# Antibody variants against a Pseudomonadota antibiotic biosynthesis monooxygenase

A phenylalanine on a helix, flanked by polar and charged residues, marks the site examined here on an antibiotic biosynthesis monooxygenase from Pseudomonadota. The binder was an antibody Fv. All structures were computer predictions, and each outcome was calculated from the modelled interface rather than measured.

Target sequence: MPAERILIVGTIRISPGSLERARPAMAAMIHASRKEPGCLAYSYAEDVIEPGLVRVTEIWESHAALSAHFASDHLRQWRESWETIGVRDRRLHAYAIGEAEET

Starting Fv: VH: QVQLVESGGGVVQPGGSLRLSCAASGFTLGDINIHWVRQVPGKGLEWVAIILLELGLTYYADSVQGRFTISRDNSKKTLFLRMNSLRAEDTAVYYCAKEGVSSSQKDYWGQGTLVTVSS VL: DIQMTQSPSTLSASVGDRVTITCRASQGIKDALAWYQQKPGKAPKLLIYKASSLDSGVPSRFSGSGSGTEFTLTITSLQPEDFATYYCQQLRSNYTFGQGTKVEIK

Residues are numbered sequentially along each chain, not by an antibody convention. Each variant was built on and compared with the baseline, the best design up to that point. The first baseline was the starting Fv, which could not be placed reliably on the target.

## 1. Light-chain Asn94

Glycine in place of light-chain Asn94 was expected to reduce affinity. Neither version of this CDR-L3 position gave a dependable complex, so the comparison was uncertain and no contact could explain it. Asparagine stayed.

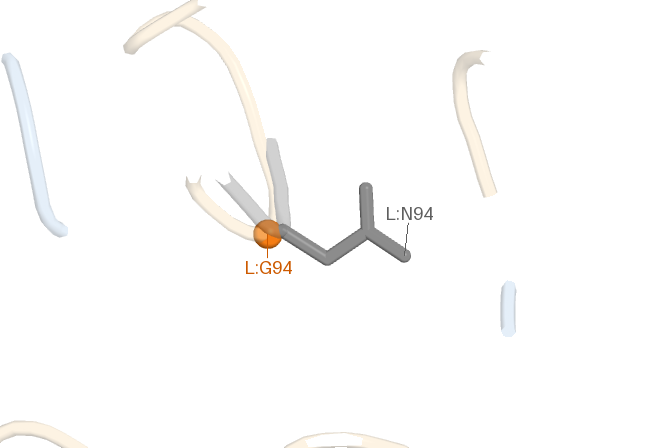
Glycine in place of light-chain Asn94, with the old binder overlaid on the new pose (old side chain gray, new orange); target residues, blue in close-ups, are too distant to appear. Only one of the repeated predictions is pictured each time, with dashes for its possible hydrogen bonds; the text follows the consensus of the predictions, so the two can differ.

## 2. Heavy-chain Glu99

With methionine in place of heavy-chain Glu99, predicted affinity rose, and this variant became the baseline. The Fv now adopted a credible pose, although Met99, in CDR-H3, made no consistent target contact. Removing a charge may have helped the loop settle, but the contacts did not show why.

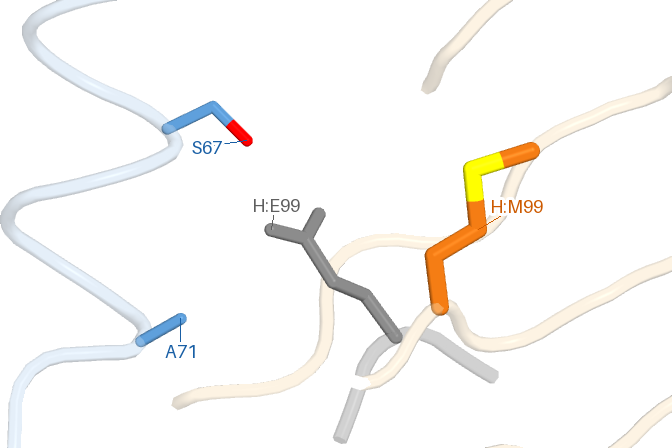
Methionine in place of heavy-chain Glu99, with target Ser67 and Ala71.

## 3. Light-chain Lys30

Tyrosine in place of light-chain Lys30 was expected to enhance affinity and was carried forward. The CDR-L1 lysine had only grazed target Pro37. Tyrosine lay against that proline and hydrogen-bonded to target Glu61, suggesting that a ring with a hydroxyl suited these neighbouring nonpolar and acidic surfaces.

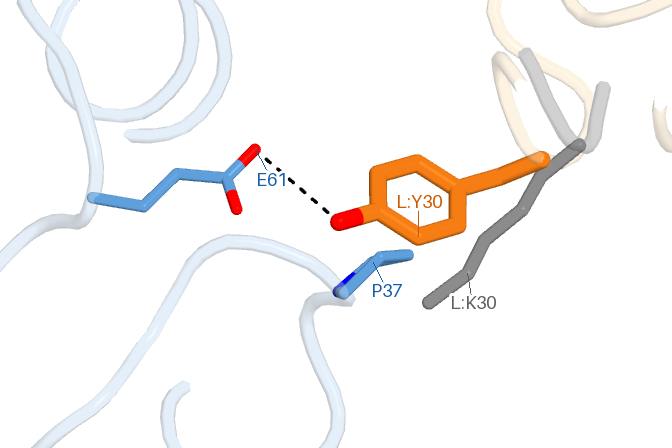
Tyrosine in place of light-chain Lys30, with target Pro37 and Glu61.

## 4. Heavy-chain Ser103 and light-chain Arg92

Alanine in place of heavy-chain Ser103, together with tyrosine in place of light-chain Arg92, sharply reduced predicted affinity. In the baseline, Ser103 (CDR-H3) hydrogen-bonded to target Asp73, while Arg92 (CDR-L3) formed a salt bridge with target Glu61 and a backbone hydrogen bond to target Ser62. The variant had no reliable pose, and the two effects could not be separated. Both edits were dropped.

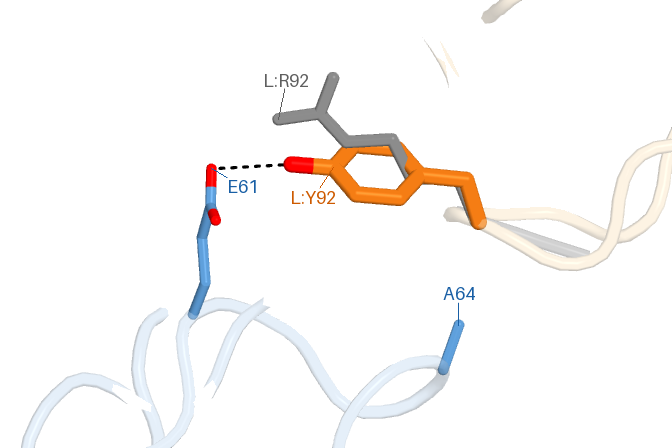
Tyrosine in place of light-chain Arg92, with target Glu61 and Ala64.

## 5. Light-chain Leu91 and Arg92

Phenylalanine in place of light-chain Leu91 and lysine in place of light-chain Arg92 were together expected to reduce affinity greatly, and neither was kept. Leu91 had only brushed target Ala64, and the edited Fv could not be positioned with confidence. Retaining a positive charge did not suffice here. Lysine may have matched target Glu61 less well than arginine's broad guanidinium group, or the new ring may have crowded CDR-L3.

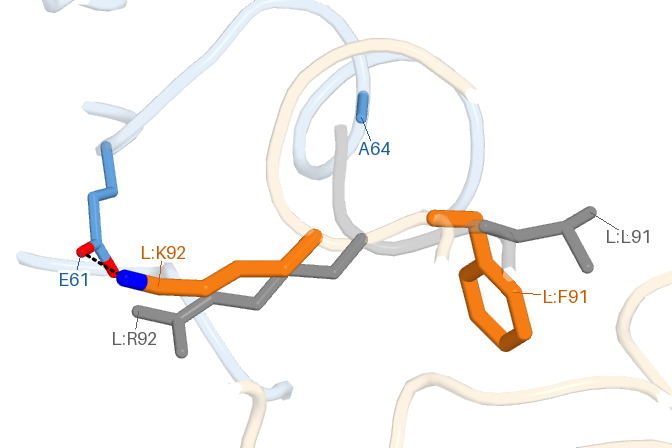
Lysine in place of light-chain Arg92 and phenylalanine in place of light-chain Leu91, with target Glu61 and Ala64.

## 6. Heavy-chain Ser103 and light-chain Asp31

Alanine in place of heavy-chain Ser103, paired with asparagine in place of light-chain Asp31, left predicted affinity about the same, and the baseline stood. Alanine gave up the hydrogen bond to target Asp73, while light-chain position 31 (CDR-L1) had no lasting contact either way. That bond therefore seemed dispensable, making the Arg92 edit the likelier cause of the loss in variant 4.

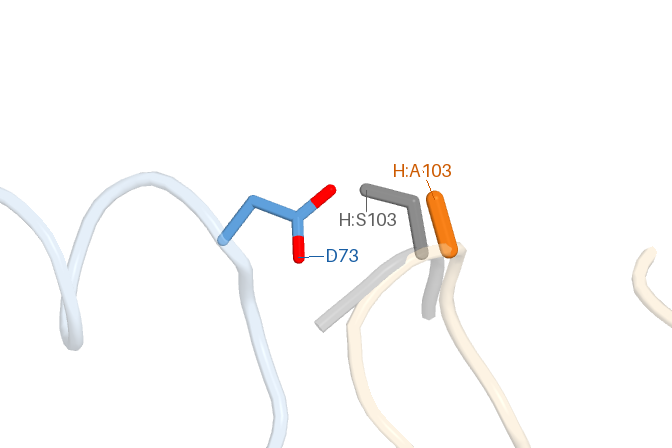
Alanine in place of heavy-chain Ser103, with target Asp73.

## 7. Light-chain Asn94

Affinity was expected to fall with tyrosine in place of light-chain Asn94, so the edit was discarded. Asparagine had hydrogen-bonded to target His63, whereas tyrosine rested against His63 and target Met1. Neighbouring light-chain Tyr95 also lost its hydrogen bond to target Ser67. The larger ring may have disturbed the fit of CDR-L3.

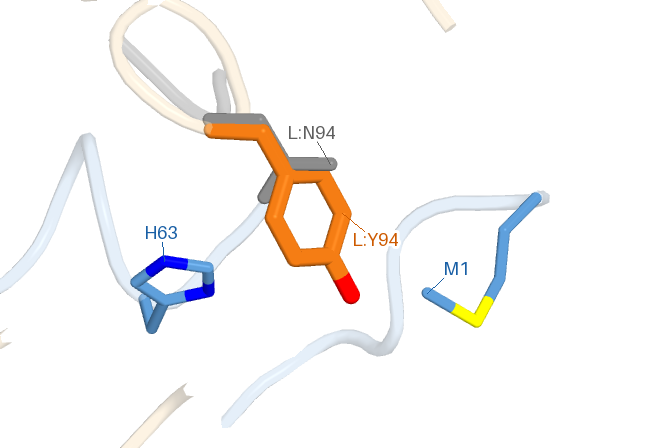
Tyrosine in place of light-chain Asn94, with target Met1 and His63.

## 8. Light-chain Asn94

Glycine in place of light-chain Asn94, now on a baseline with a defined pose, was expected to leave affinity essentially unchanged and was not adopted. Glycine only skimmed target His63 and Ala64, but light-chain Tyr95 switched its hydrogen bond from target Ser67 to His63, perhaps compensating. Heavy-chain Ser104 lost a backbone hydrogen bond to target Asp73 and its packing against target Arg76. Here the position tolerated a smaller residue better than a bulky one.

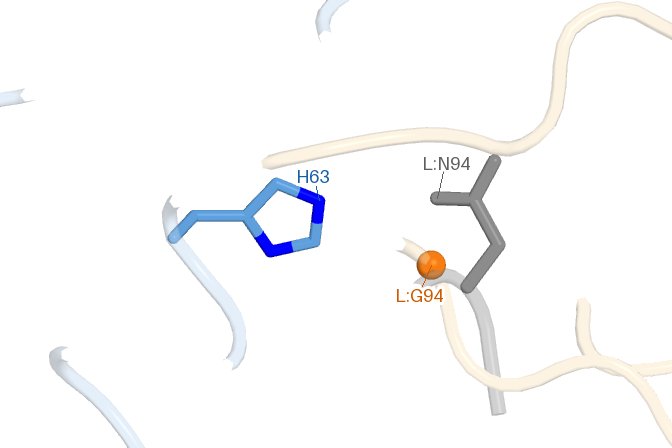
Glycine in place of light-chain Asn94, with target His63.

## 9. Heavy-chain Leu52

Tyrosine in place of heavy-chain Leu52 brought a large drop in predicted affinity and was rejected. This CDR-H2 leucine had nestled against Leu66, Ser67 and Phe70 on the target helix. No trustworthy pose remained with tyrosine, whose rigid, polar-tipped ring probably did not fit that largely hydrophobic space.

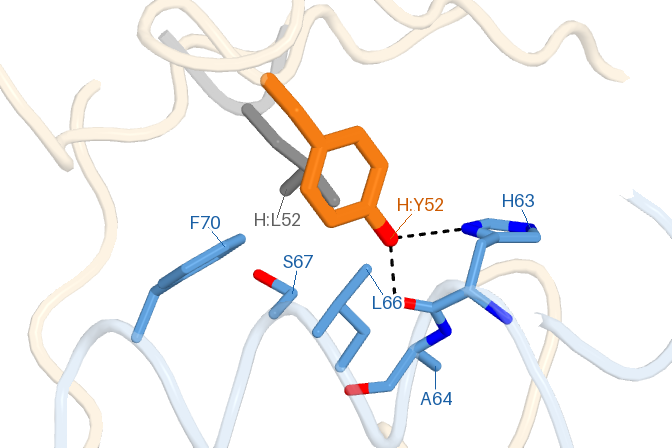
Tyrosine in place of heavy-chain Leu52, with target His63, Ala64, Leu66, Ser67 and Phe70.

## 10. Light-chain Asp55 and Arg92

Tyrosine in place of both light-chain Asp55 and light-chain Arg92 was expected to reduce affinity substantially, and the baseline was retained. Position 55 (CDR-L2) made no stable contact before or after. Tyr92 kept the backbone hydrogen bond to target Ser62 but could not form the salt bridge with target Glu61, and light-chain Tyr95 lost its bond to target Ser67. Every replacement of Arg92 had accompanied a large loss, implicating the arginine, although it was never edited alone.

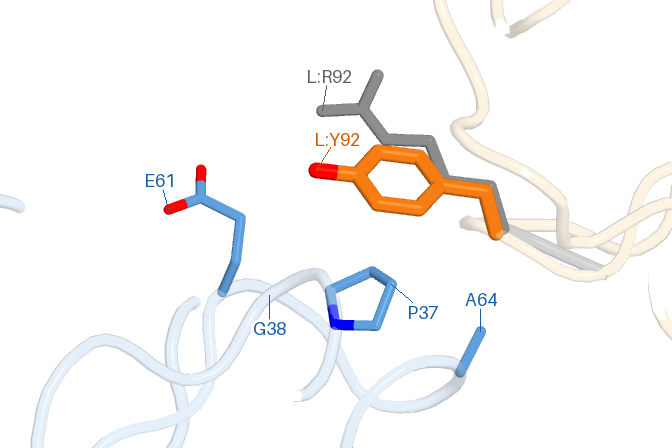
Tyrosine in place of light-chain Arg92, with target Pro37, Gly38, Glu61 and Ala64.

## 11. Heavy-chain Leu52 and light-chain Ser93

Methionine in place of heavy-chain Leu52, with asparagine in place of light-chain Ser93, was expected to enhance affinity, and both entered the baseline. Methionine preserved the packing against target Leu66, Ser67 and Phe70, plausibly because it could flex where tyrosine could not. Serine had grazed only target Ala64, and asparagine added glancing contacts with target Ala3, Ser62 and His63. Heavy-chain Asn33 lost one hydrogen bond to target Ser67. These modest changes did not clearly explain the gain or assign it to either edit.

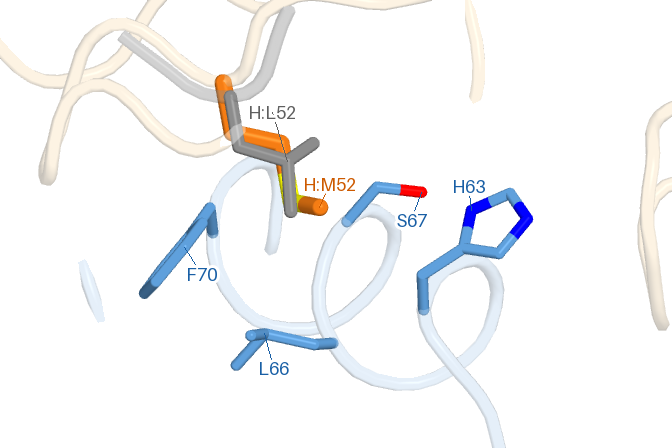
Methionine in place of heavy-chain Leu52, with target His63, Leu66, Ser67 and Phe70.

## 12. Heavy-chain Leu55 and Tyr59

Predicted affinity fell steeply with aspartate in place of heavy-chain Leu55 and glycine in place of heavy-chain Tyr59, and neither was retained. In CDR-H2, Leu55 had covered target Phe70 and Leu92, and Tyr59 had covered target Ile6 and His63. Aspartate merely brushed target Ala94, and glycine scarcely reached His63.

Elsewhere in the heavy chain, Glu54 came away from target Phe70, Leu57 met target Ile6, and Asn33 exchanged its packing and its bond to the backbone of target Ser67 for another hydrogen bond to that residue. The combined loss of nonpolar packing probably outweighed the new contacts.

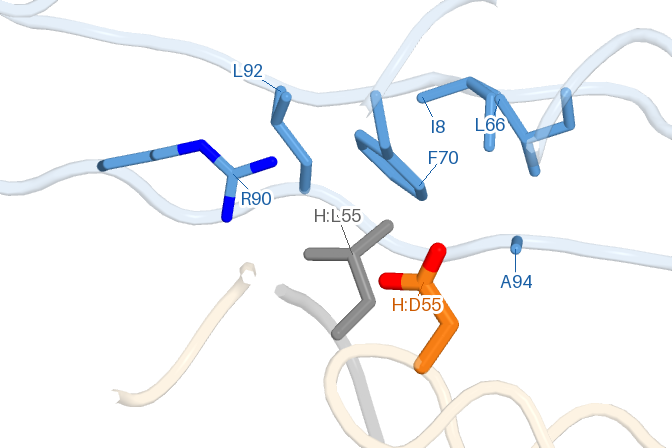
Aspartate in place of heavy-chain Leu55, with target Ile8, Leu66, Phe70, Arg90, Leu92 and Ala94.

## 13. Light-chain Tyr30 and Asn94

Serine in place of light-chain Tyr30, combined with glutamate in place of light-chain Asn94, was expected to reduce affinity. Serine lost the tyrosine's contacts with target Pro37 and Glu61, while glutamate made only marginal contact with target His63 and Ala64. Variant 3 had shown the value of the tyrosine, but the glutamate may also have contributed. Both edits were set aside.

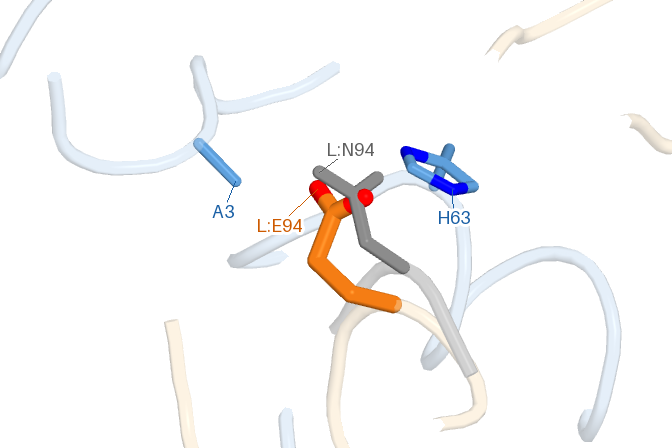
Glutamate in place of light-chain Asn94, with target Ala3 and His63.

## 14. Heavy-chain Ser102

Glycine in place of heavy-chain Ser102 made no appreciable difference to predicted affinity, so serine remained. Its hydrogen bonds from CDR-H3 to target Asp73 and the backbone of target Ala71 disappeared, as did the bond from heavy-chain Ser103 to Asp73. Such bonds may gain little over those the same groups make with water.

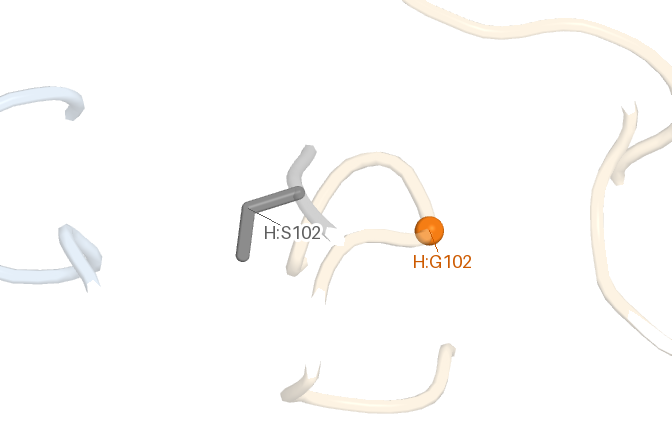
Glycine in place of heavy-chain Ser102, with the old binder overlaid on the new pose and no target residue near enough to draw.

## 15. Heavy-chain Glu54 and Ser103

Tyrosine in place of heavy-chain Glu54 and asparagine in place of heavy-chain Ser103 together lowered predicted affinity and were not kept. In CDR-H2, Glu54 had formed salt bridges with target Arg79 and Arg90 while lying against Arg90 and target Phe70. Tyrosine touched all three, plus target Leu75 and Trp82, but carried no charge. Heavy-chain positions 102 and 103 also lost their hydrogen bonds to target Asp73. Because variant 14 had tolerated that, the missing salt bridges were the likelier cause.

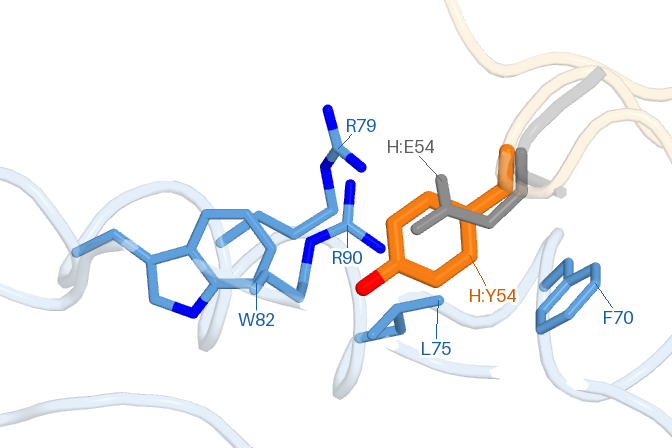
Tyrosine in place of heavy-chain Glu54, with target Phe70, Leu75, Arg79, Trp82 and Arg90.

## 16. Heavy-chain Leu55 and light-chain Ala32

Methionine in place of heavy-chain Leu55, alongside valine in place of light-chain Ala32, was expected to enhance affinity, and both were adopted. Methionine kept the contacts with target Phe70 and Leu92 and extended to Ile8 and His93 on the target's strands. Valine, in CDR-L1, reached target Pro37, where alanine had made no steady contact. Light-chain Arg92 gained packing against target Glu61, while heavy-chain Glu54 lost its packing against target Arg90. Both edits plausibly filled nonpolar space, but their shares were unresolved.

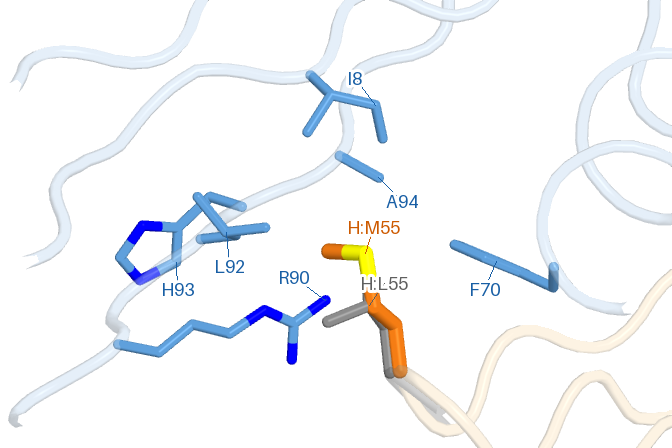
Methionine in place of heavy-chain Leu55, with target Ile8, Phe70, Arg90, Leu92, His93 and Ala94.

## The resulting design and what the target favored

Variant 16 was the best overall, with a confidently modelled interface and far higher predicted affinity than the start. It carried heavy-chain Met52, Met55 and Met99 and light-chain Tyr30, Val32 and Asn93.

Final Fv: VH: QVQLVESGGGVVQPGGSLRLSCAASGFTLGDINIHWVRQVPGKGLEWVAIIMLEMGLTYYADSVQGRFTISRDNSKKTLFLRMNSLRAEDTAVYYCAKMGVSSSQKDYWGQGTLVTVSS VL: DIQMTQSPSTLSASVGDRVTITCRASQGIYDVLAWYQQKPGKAPKLLIYKASSLDSGVPSRFSGSGSGTEFTLTITSLQPEDFATYYCQQLRNNYTFGQGTKVEIK

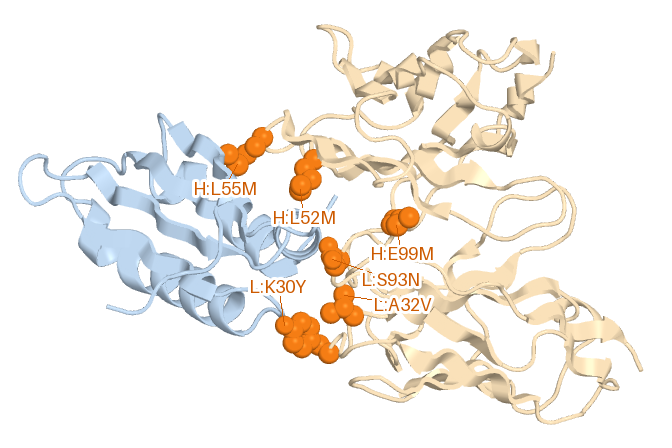
The whole final complex, with the target pale blue, the binder pale orange and side chains differing from the start as orange spheres.

The predictions favored a nonpolar core with charge pairs on either side. Flexible hydrophobic side chains at heavy-chain 52 and 55 covered target Phe70, Leu66, Ile8 and Leu92, while heavy-chain Tyr59 covered target Ile6 and His63. Heavy-chain Glu54 paired with target Arg79 and Arg90, and light-chain Arg92 with target Glu61. Target Pro37 suited tyrosine at light-chain 30, with a small hydrophobic residue at 32. Methionine was preferred to glutamate at heavy-chain 99 despite making no steady contact, whereas the bonds from heavy-chain Ser102 and Ser103 to target Asp73 appeared expendable.

The predictions argued against tyrosine at heavy-chain 52 or light-chain 94. On the less direct evidence of paired edits, they also disfavored replacing light-chain Arg92 or heavy-chain Glu54, and stripping the nonpolar bulk from heavy-chain 55 and 59.